# Reshaping a minibinder against a HIRAN domain

The surface this binder covers on its target, a HIRAN domain-containing protein, is mostly loops, with exposed backbone between hydrophobic and charged side chains. The binder is a helical protein of 63 residues. All structures and outcomes here are predictions from a structural model, plausible but untested by experiment.

Target: MDSQYWVVGAMFGGHEDQLATFLRRGYWYCWDPKENKEIPQAAQNLFPKMKAGDRIAVKKMLGTGSRNIAIRAIGVITEVELNEWRVYVRWLVDDLQREVPIKGCMGSIHGPFEPSDWRDSVFSI

Starting binder: RFVADLRRIVADAPEAIREAIRAYVETGQFSEAYDAMIDMGKDRLIDRLSELIMRYDRENGHN

Co-folded model of the target and the binder:
Amino acid sequence: MDSQYWVVGAMFGGHEDQLATFLRRGYWYCWDPKENKEIPQAAQNLFPKMKAGDRIAVKKMLGTGSRNIAIRAIGVITEVELNEWRVYVRWLVDDLQREVPIKGCMGSIHGPFEPSDWRDSVFSI
Amino acid sequence: RFVADLRRIVADAPEAIREAIRAYVETGQFSEAYDAMIDMGKDRLIDRLSELIMRYDRENGHN
């Protein structure tokens, strides 16, 4: 089964950056039931498709009007905990500021992406 | 309300964009709608939809 490629956020509510925690603890989530009022639509439809072996890249928005995002970290999903809406990640690169075209990646989860030059530009290590 | 606002913003858009927005509503995948709007030169529409999406996420604490 081929690895899938996902682009995700870590800036909750547009201002609460969780990337340092994700890197330290080795996981990612898009929804925290204790702190969020409503599950993201993308989480309901896309999160269940994530699996061990998939690649995950964390983006940062670069402001209103920008047509680029910054890729901040890249990792491999090692385990999915669906009951907690969380994936465990082996982070491979954690100090990246690679700018790529936004490709509509302004929400919590995007993907899976088919092979493309854009996908290579995001995930090259 | 979010879906109603999406549909209102794209009501007069080309069918390809309306179809892509319906898919976005169902799947959460905005990339195809974004690409269609880029290909058709719909910069103002992109800006309006991006503002709506980001506002919704901000109000609900999404990443």

Each variant is made from the parent, the best design so far, and compared with it.

## The C-terminal tail and the central helices

The first variant is T27S+S50E+H62L. Binder Thr27 grazes the target, Ser50 rests on target Met106, and His62 hydrogen-bonds to the backbone of target Gly13 and Glu38. Predicted affinity decreases. The model finds no reliable pose, so the cause stays open.

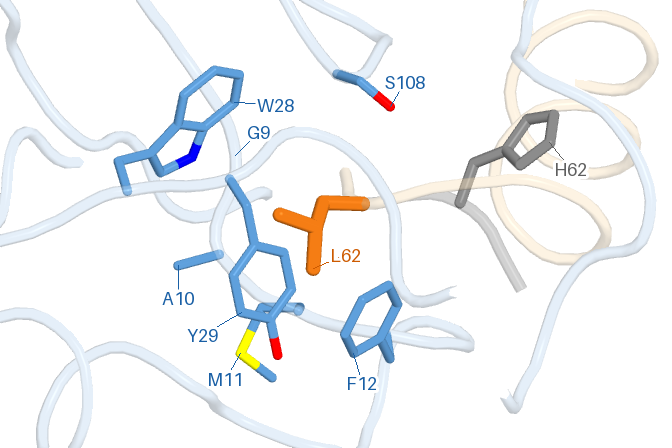
H62L near target Ala10, Phe12 and Tyr29, with the old side chain gray, the new one orange and target residues blue. Dashes in these pictures mark polar contacts in a single prediction; the text counts only contacts that most of the models share.

Q29S+S31T+H62N+N63F replaces four hydrogen-bonding residues. In order, their partners include the backbone of target Gly111, Lys103, Glu38 and Gly9. This variant underperforms in silico and cannot be placed with confidence, leaving no single replacement to blame.

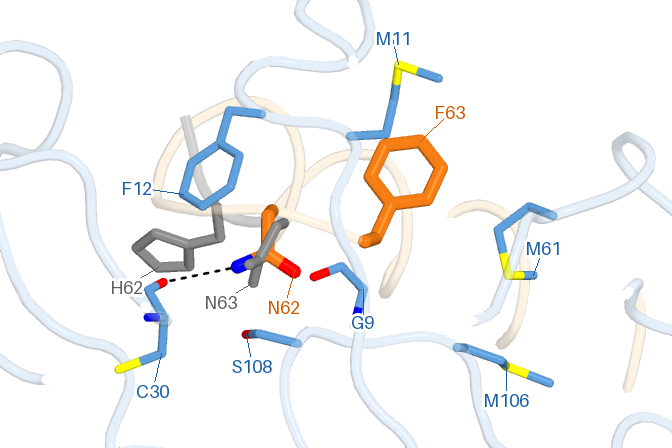
N63F and H62N beside target Gly9, Phe12 and Ser108.

S31E+D57E+H62N+N63I revisits three of those positions and adds binder Asp57, which only brushes target Gly13, Met106 and Gly107. The modelled interaction gets stronger, and this becomes the parent.

The pose shifts. Binder Asn62 takes over much of Asn63's former site, hydrogen-bonding to target Phe12, Tyr29, Cys30 and Ser108, while Ile63 pairs backbones with target Met11 and lies against Gly14 and Gly107. Binder Glu57, one carbon longer than aspartate, reaches target Ser108 and Pro40, and Glu31 meets target Phe113. Binder Asp43 also gains a salt bridge to target Arg67. A better-seated tail may explain the gain, though no replacement is isolated.

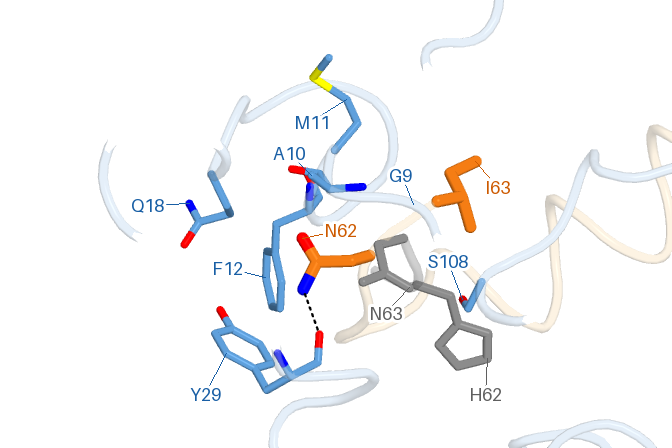
N63I and H62N among target Met11, Phe12, Tyr29 and Ser108.

A36L+K42M+N62L+I63N changes those last two tail residues, along with two that lack steady contacts. By the model, it is far less likely to bind, and no dependable pose emerges. Leucine at binder position 62 may fit poorly in a site lined with polar backbone.

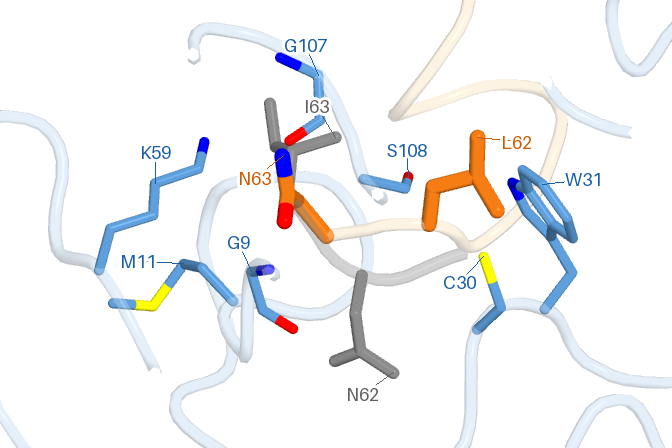
N62L and I63N laid onto the parent's pose, near target Met11, Cys30 and Ser108.

In Y24L+Q29H+S50Y, the outgoing residues touch target Ala42, Gly111 and Met106, respectively. Predicted affinity drops sharply. Tyrosine could crowd the space beside target Met106, but the pose is too uncertain to tell.

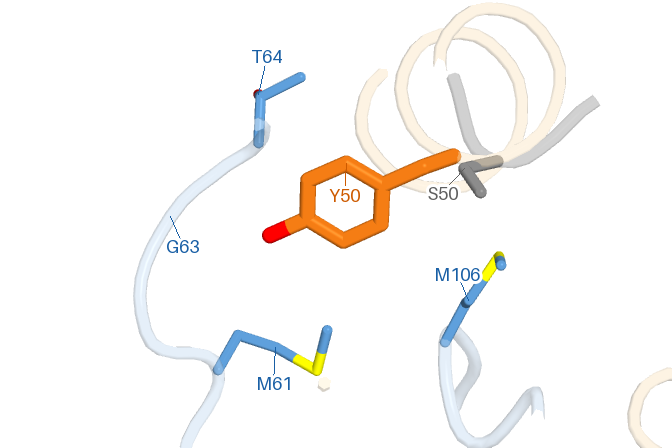
S50Y beside target Met61, Thr64 and Met106.

F30Y+N62A+I63N alters the hydrogen-bonded tail again, plus binder Phe30, which lies on target Gly104 and Met106. The modelled interaction is about unchanged, and the parent stays. Binder Tyr30 covers the same residues, while Ala62 and Asn63 keep backbone bonds to target Ser108, Met11 and Lys59. This suggests that much of the tail's hold comes from its main chain.

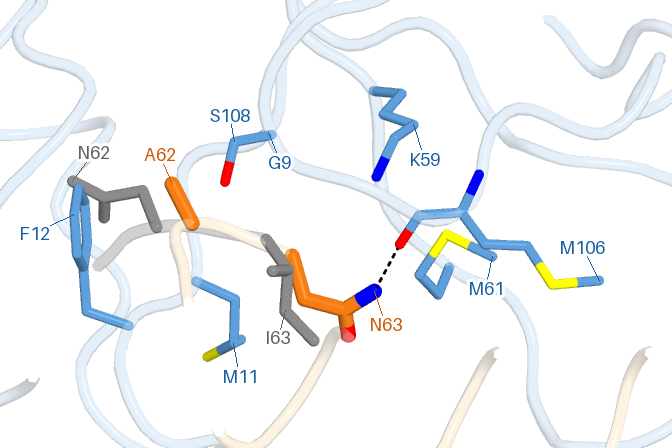
N62A and I63N near target Met11, Lys59 and Ser108.

## Helix 3 and the rim of the interface

F2R+Q29M+D35T replaces a ring on target Pro40, a hydrogen bond to target Gly111 and a salt bridge with target Lys103. The result is expected to be a much weaker binder and has no trustworthy pose. Losing both packing and charge pairing is a plausible cause.

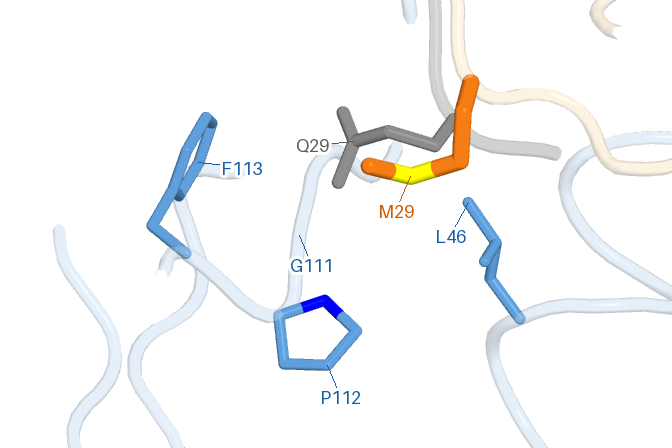
Q29M beside target Leu46, Gly111 and Phe113.

In E31T+I38L, binder Glu31 starts against target Phe113, and Ile38 scarcely reaches target Arg67. The variant outperforms in silico and is carried forward. Binder Thr31 now nestles against target Lys103 and hydrogen-bonds to its backbone, while Leu38 remains peripheral. A short hydroxyl side chain suits exposed backbone, making threonine the likelier contributor, although the two are not separated.

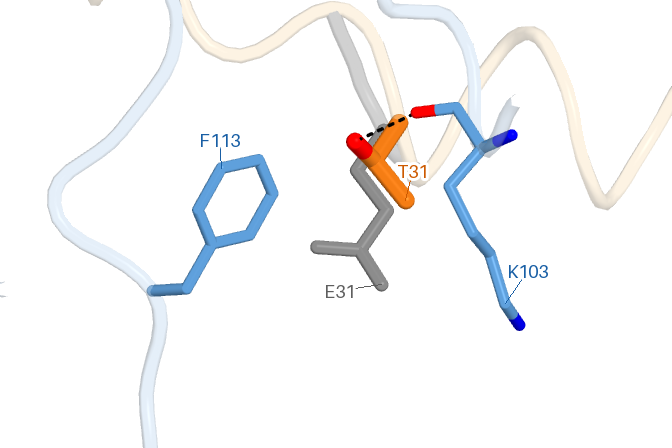
E31T with target Lys103 and Phe113.

Next comes Q29T+D39E. Binder Gln29 hydrogen-bonds to the backbone of target Gly111, whereas Asp39 has no steady partner. The modelled interaction gets weaker. The shorter Thr29 misses that bond, and binder Phe2 leaves target Pro40, though neither loss is established as the cause.

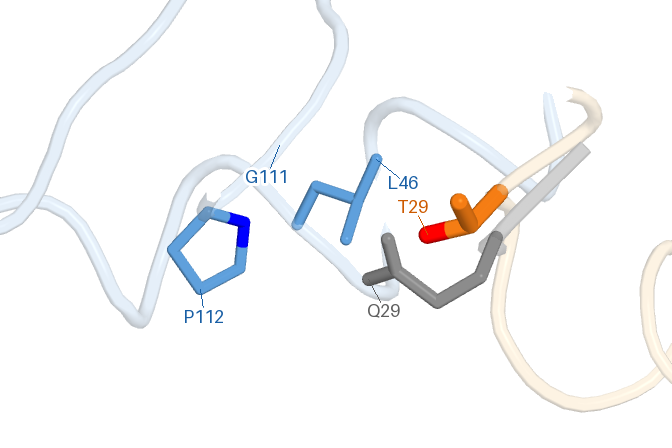
Q29T near target Leu46, Gly111 and Pro112.

A16E+Q29T+R44E replaces the same glutamine together with two residues that make no lasting contact. It underperforms heavily in silico, even though binder Thr29 retains the bond to target Gly111. Binder Phe2 loses target Pro40, and Asn60 loses target Asp32 and Glu35, so the harm may be indirect.

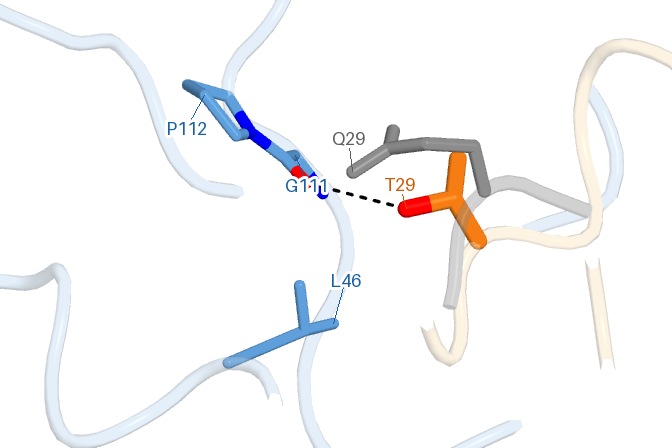
Q29T and neighboring target Leu46, Gly111 and Pro112.

Q29T+A36L+K42E again exchanges the partner of target Gly111, with a different pair of noncontacting residues. Predicted affinity increases, giving a new parent. Binder Thr29 only skims the target, Leu36 and Glu42 stay clear, and Tyr24 gains contact with target Ala42. The contacts explain little, and the differing fates of Q29T suggest that its companions matter.

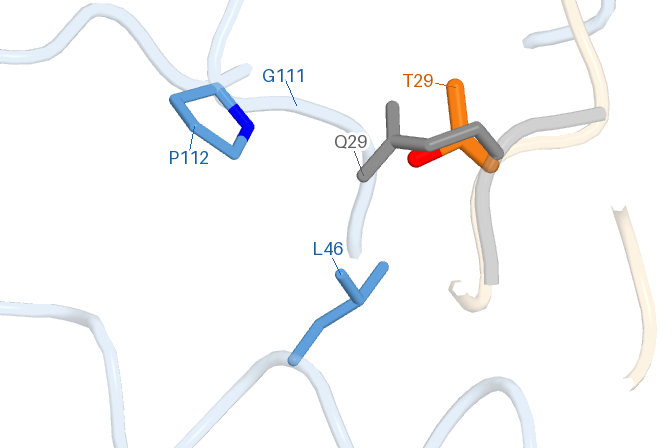
Q29T facing target Leu46, Gly111 and Pro112.

R1S+I21V+D39E+R44E involves only residues without steady target contacts. The model rates it more likely to bind, and all four replacements are kept. No new contact accounts for this; overall charge or helix packing might. Both D39E and R44E appeared earlier in losing variants, so a combination's result is no verdict on each member.

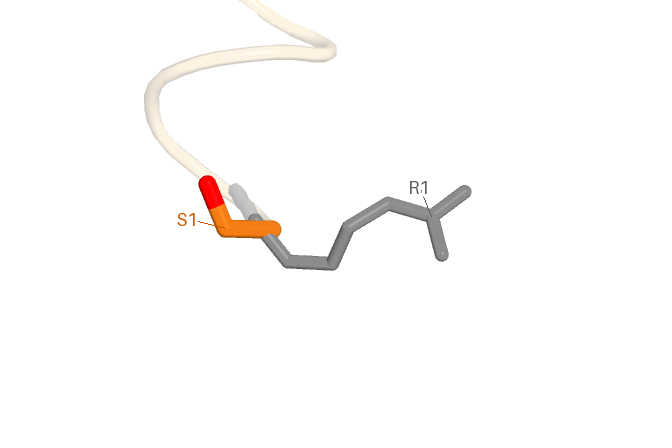
R1S, with no target residue close enough to draw.

## The central patch and the approach to the tail

T27L+R58H+G61I changes the marginal binder Thr27 and two neighbors of target Gly13: Arg58 leans on it, and Gly61 pairs with its backbone. Predicted affinity falls steeply, with no reliable pose. A branched side chain may hinder a tail conformation that glycine adopts easily.

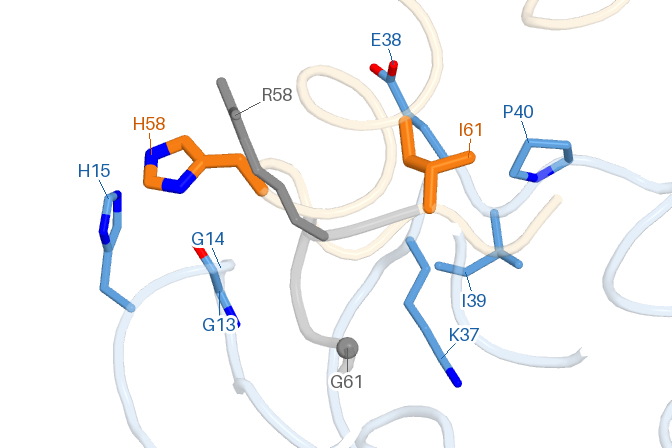
G61I and R58H laid onto the parent's pose, near target Gly13, Glu38 and Pro40.

In F2G+G28N+Y34E+D47G, binder Phe2 starts on target Pro40, Gly28 is peripheral, Tyr34 spans target Ile102 to Gly104 and Met106, and Asp47 pairs with target Arg67. A far weaker binder is expected, and its placement is unresolved. Removing two rings and a salt bridge probably strips away too much interface.

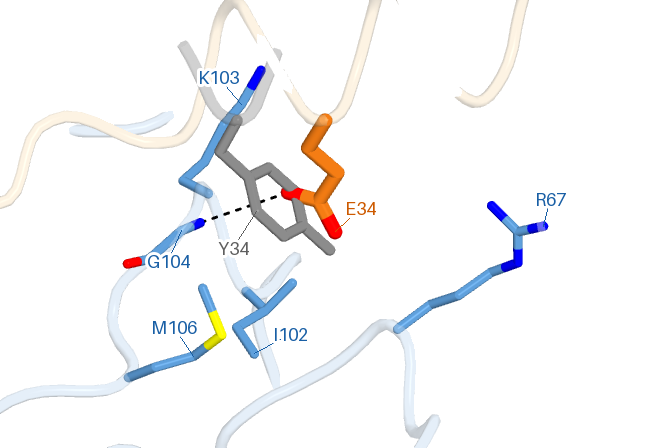
Y34E beside target Arg67, Ile102, Lys103 and Met106.

F2R+E26L+F30Q exchanges the rings on target Pro40 and Met106 for polar side chains, and replaces a glutamate that grazes target Asn45. This variant is much less likely to bind, by the model. Lost hydrophobic packing is a reasonable guess, with no firm pose to confirm it.

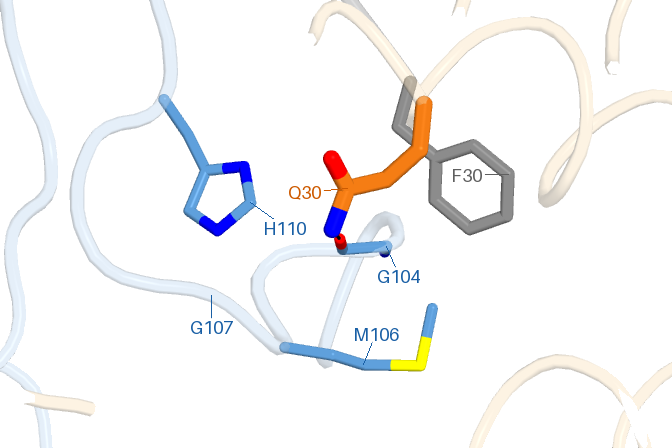
F30Q near target Gly104, Met106 and His110.

F30Y+D43N+N60D+I63L alters the binder's partners for target Met106, Arg67, Glu35 and Met11, respectively. The modelled interaction weakens greatly. Binder Tyr30 adds hydrogen bonds to target Gly107 and His110, and Leu63 preserves isoleucine's contacts. However, Asn43 loses the salt bridge, and Asp60 puts a negative charge beside target Glu35. These electrostatic costs seem to outweigh the added bonds.

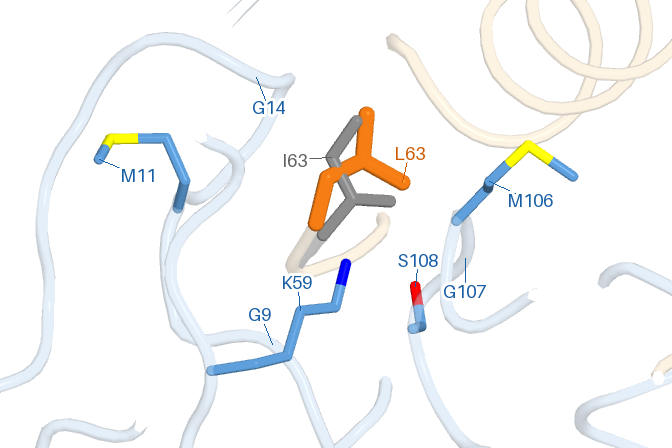
I63L among target Met11, Gly14, Lys59 and Gly107.

V25E+F30V+Y56F+E57R affects the peripheral binder Val25, Phe30 on target Met106, Tyr56 on target Glu38 and Pro40, and Glu57, which bonds to target Ser108. It underperforms by a wide margin in silico and yields no convincing pose. Arginine cannot accept hydrogen bonds as glutamate does, and valine covers less than a ring; either may contribute.

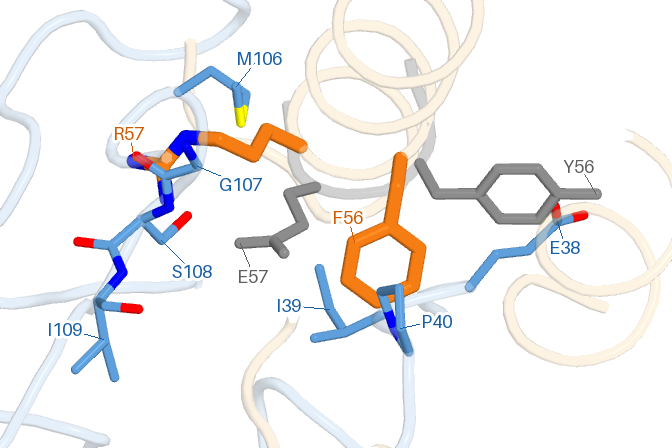
E57R and Y56F laid onto the parent's pose, near target Glu38, Pro40 and Ser108.

With S50Y+E57M+G61L, the contacts at stake include target Met106, Ser108 and Gly13. Predicted affinity decreases substantially. Binder Tyr50 reaches target Met61, and Leu61 adds packing against target Cys30, Trp31 and Pro40. Yet binder Met57 has no steady partner, and Phe30 and Met54 leave target Met106. The new bulk may displace more useful contacts.

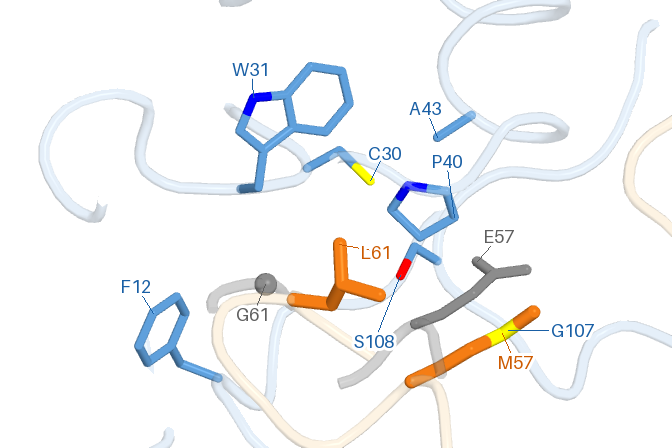
G61L and E57M near target Trp31, Pro40 and Ser108.

E26T+S50M+R58Y+G61V replaces the lightly engaged binder Glu26, Ser50 on target Met106, and both neighbors of target Gly13. It is expected to be a much weaker binder. Binder Met50 gains target Thr64, and Val61 gains target Cys30, Trp31 and Pro40, but binder Tyr58 hardly engages, and Met54 and Tyr56 lose their packing. Larger side chains again appear to unseat helix 4.

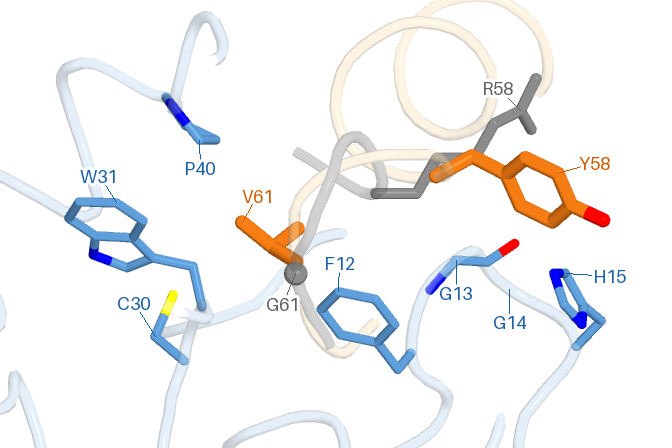
G61V and R58Y beside target Gly13, Trp31 and Pro40.

## What the target surface asks of a binder

The best design is the parent produced by R1S+I21V+D39E+R44E, and it far outperforms the start in silico. It also carries Q29T+S31T+A36L+I38L+K42E+D57E+H62N+N63I relative to the starting sequence.

Final binder: SFVADLRRIVADAPEAIREAVRAYVETGTFTEAYDLMLEMGEDELIDRLSELIMRYERENGNI

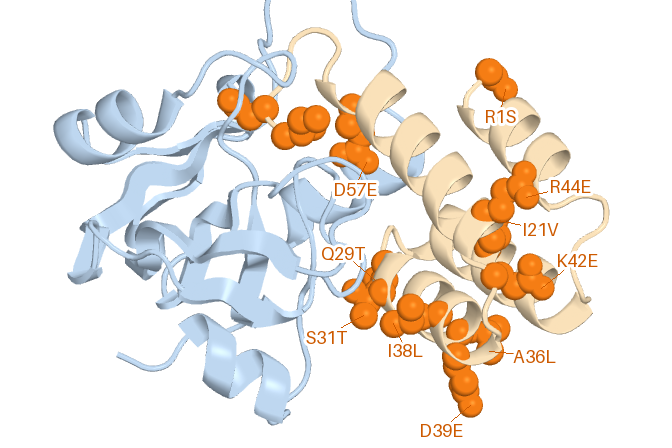
The final complex, with the target pale blue, the binder pale orange and side chains that differ from the start as orange spheres.

The predictions favor hydrophobic cover for target Met106 and its loop, supplied by aromatic binder residues at 30 and 34 together with Ile53 and Met54. Binder Phe2 and Tyr56 similarly cover target Pro40. Around this core, they favor threonine at 31 and an acid at 35 for target Lys103, acids at 43 and 47 for target Arg67, and glutamate at 57 for target Ser108. The binder's tail, Asn60, Gly61, Asn62 and Ile63, hydrogen-bonds to the target largely through its backbone.

Because every variant combines replacements, the cautions are inferences. The predictions disfavor bulk at binder positions 50 and 61, leucine at 62, an acid at 60, and loss of the central rings or salt bridges. They favor keeping the helices and tail seated together over adding new contacts at their expense.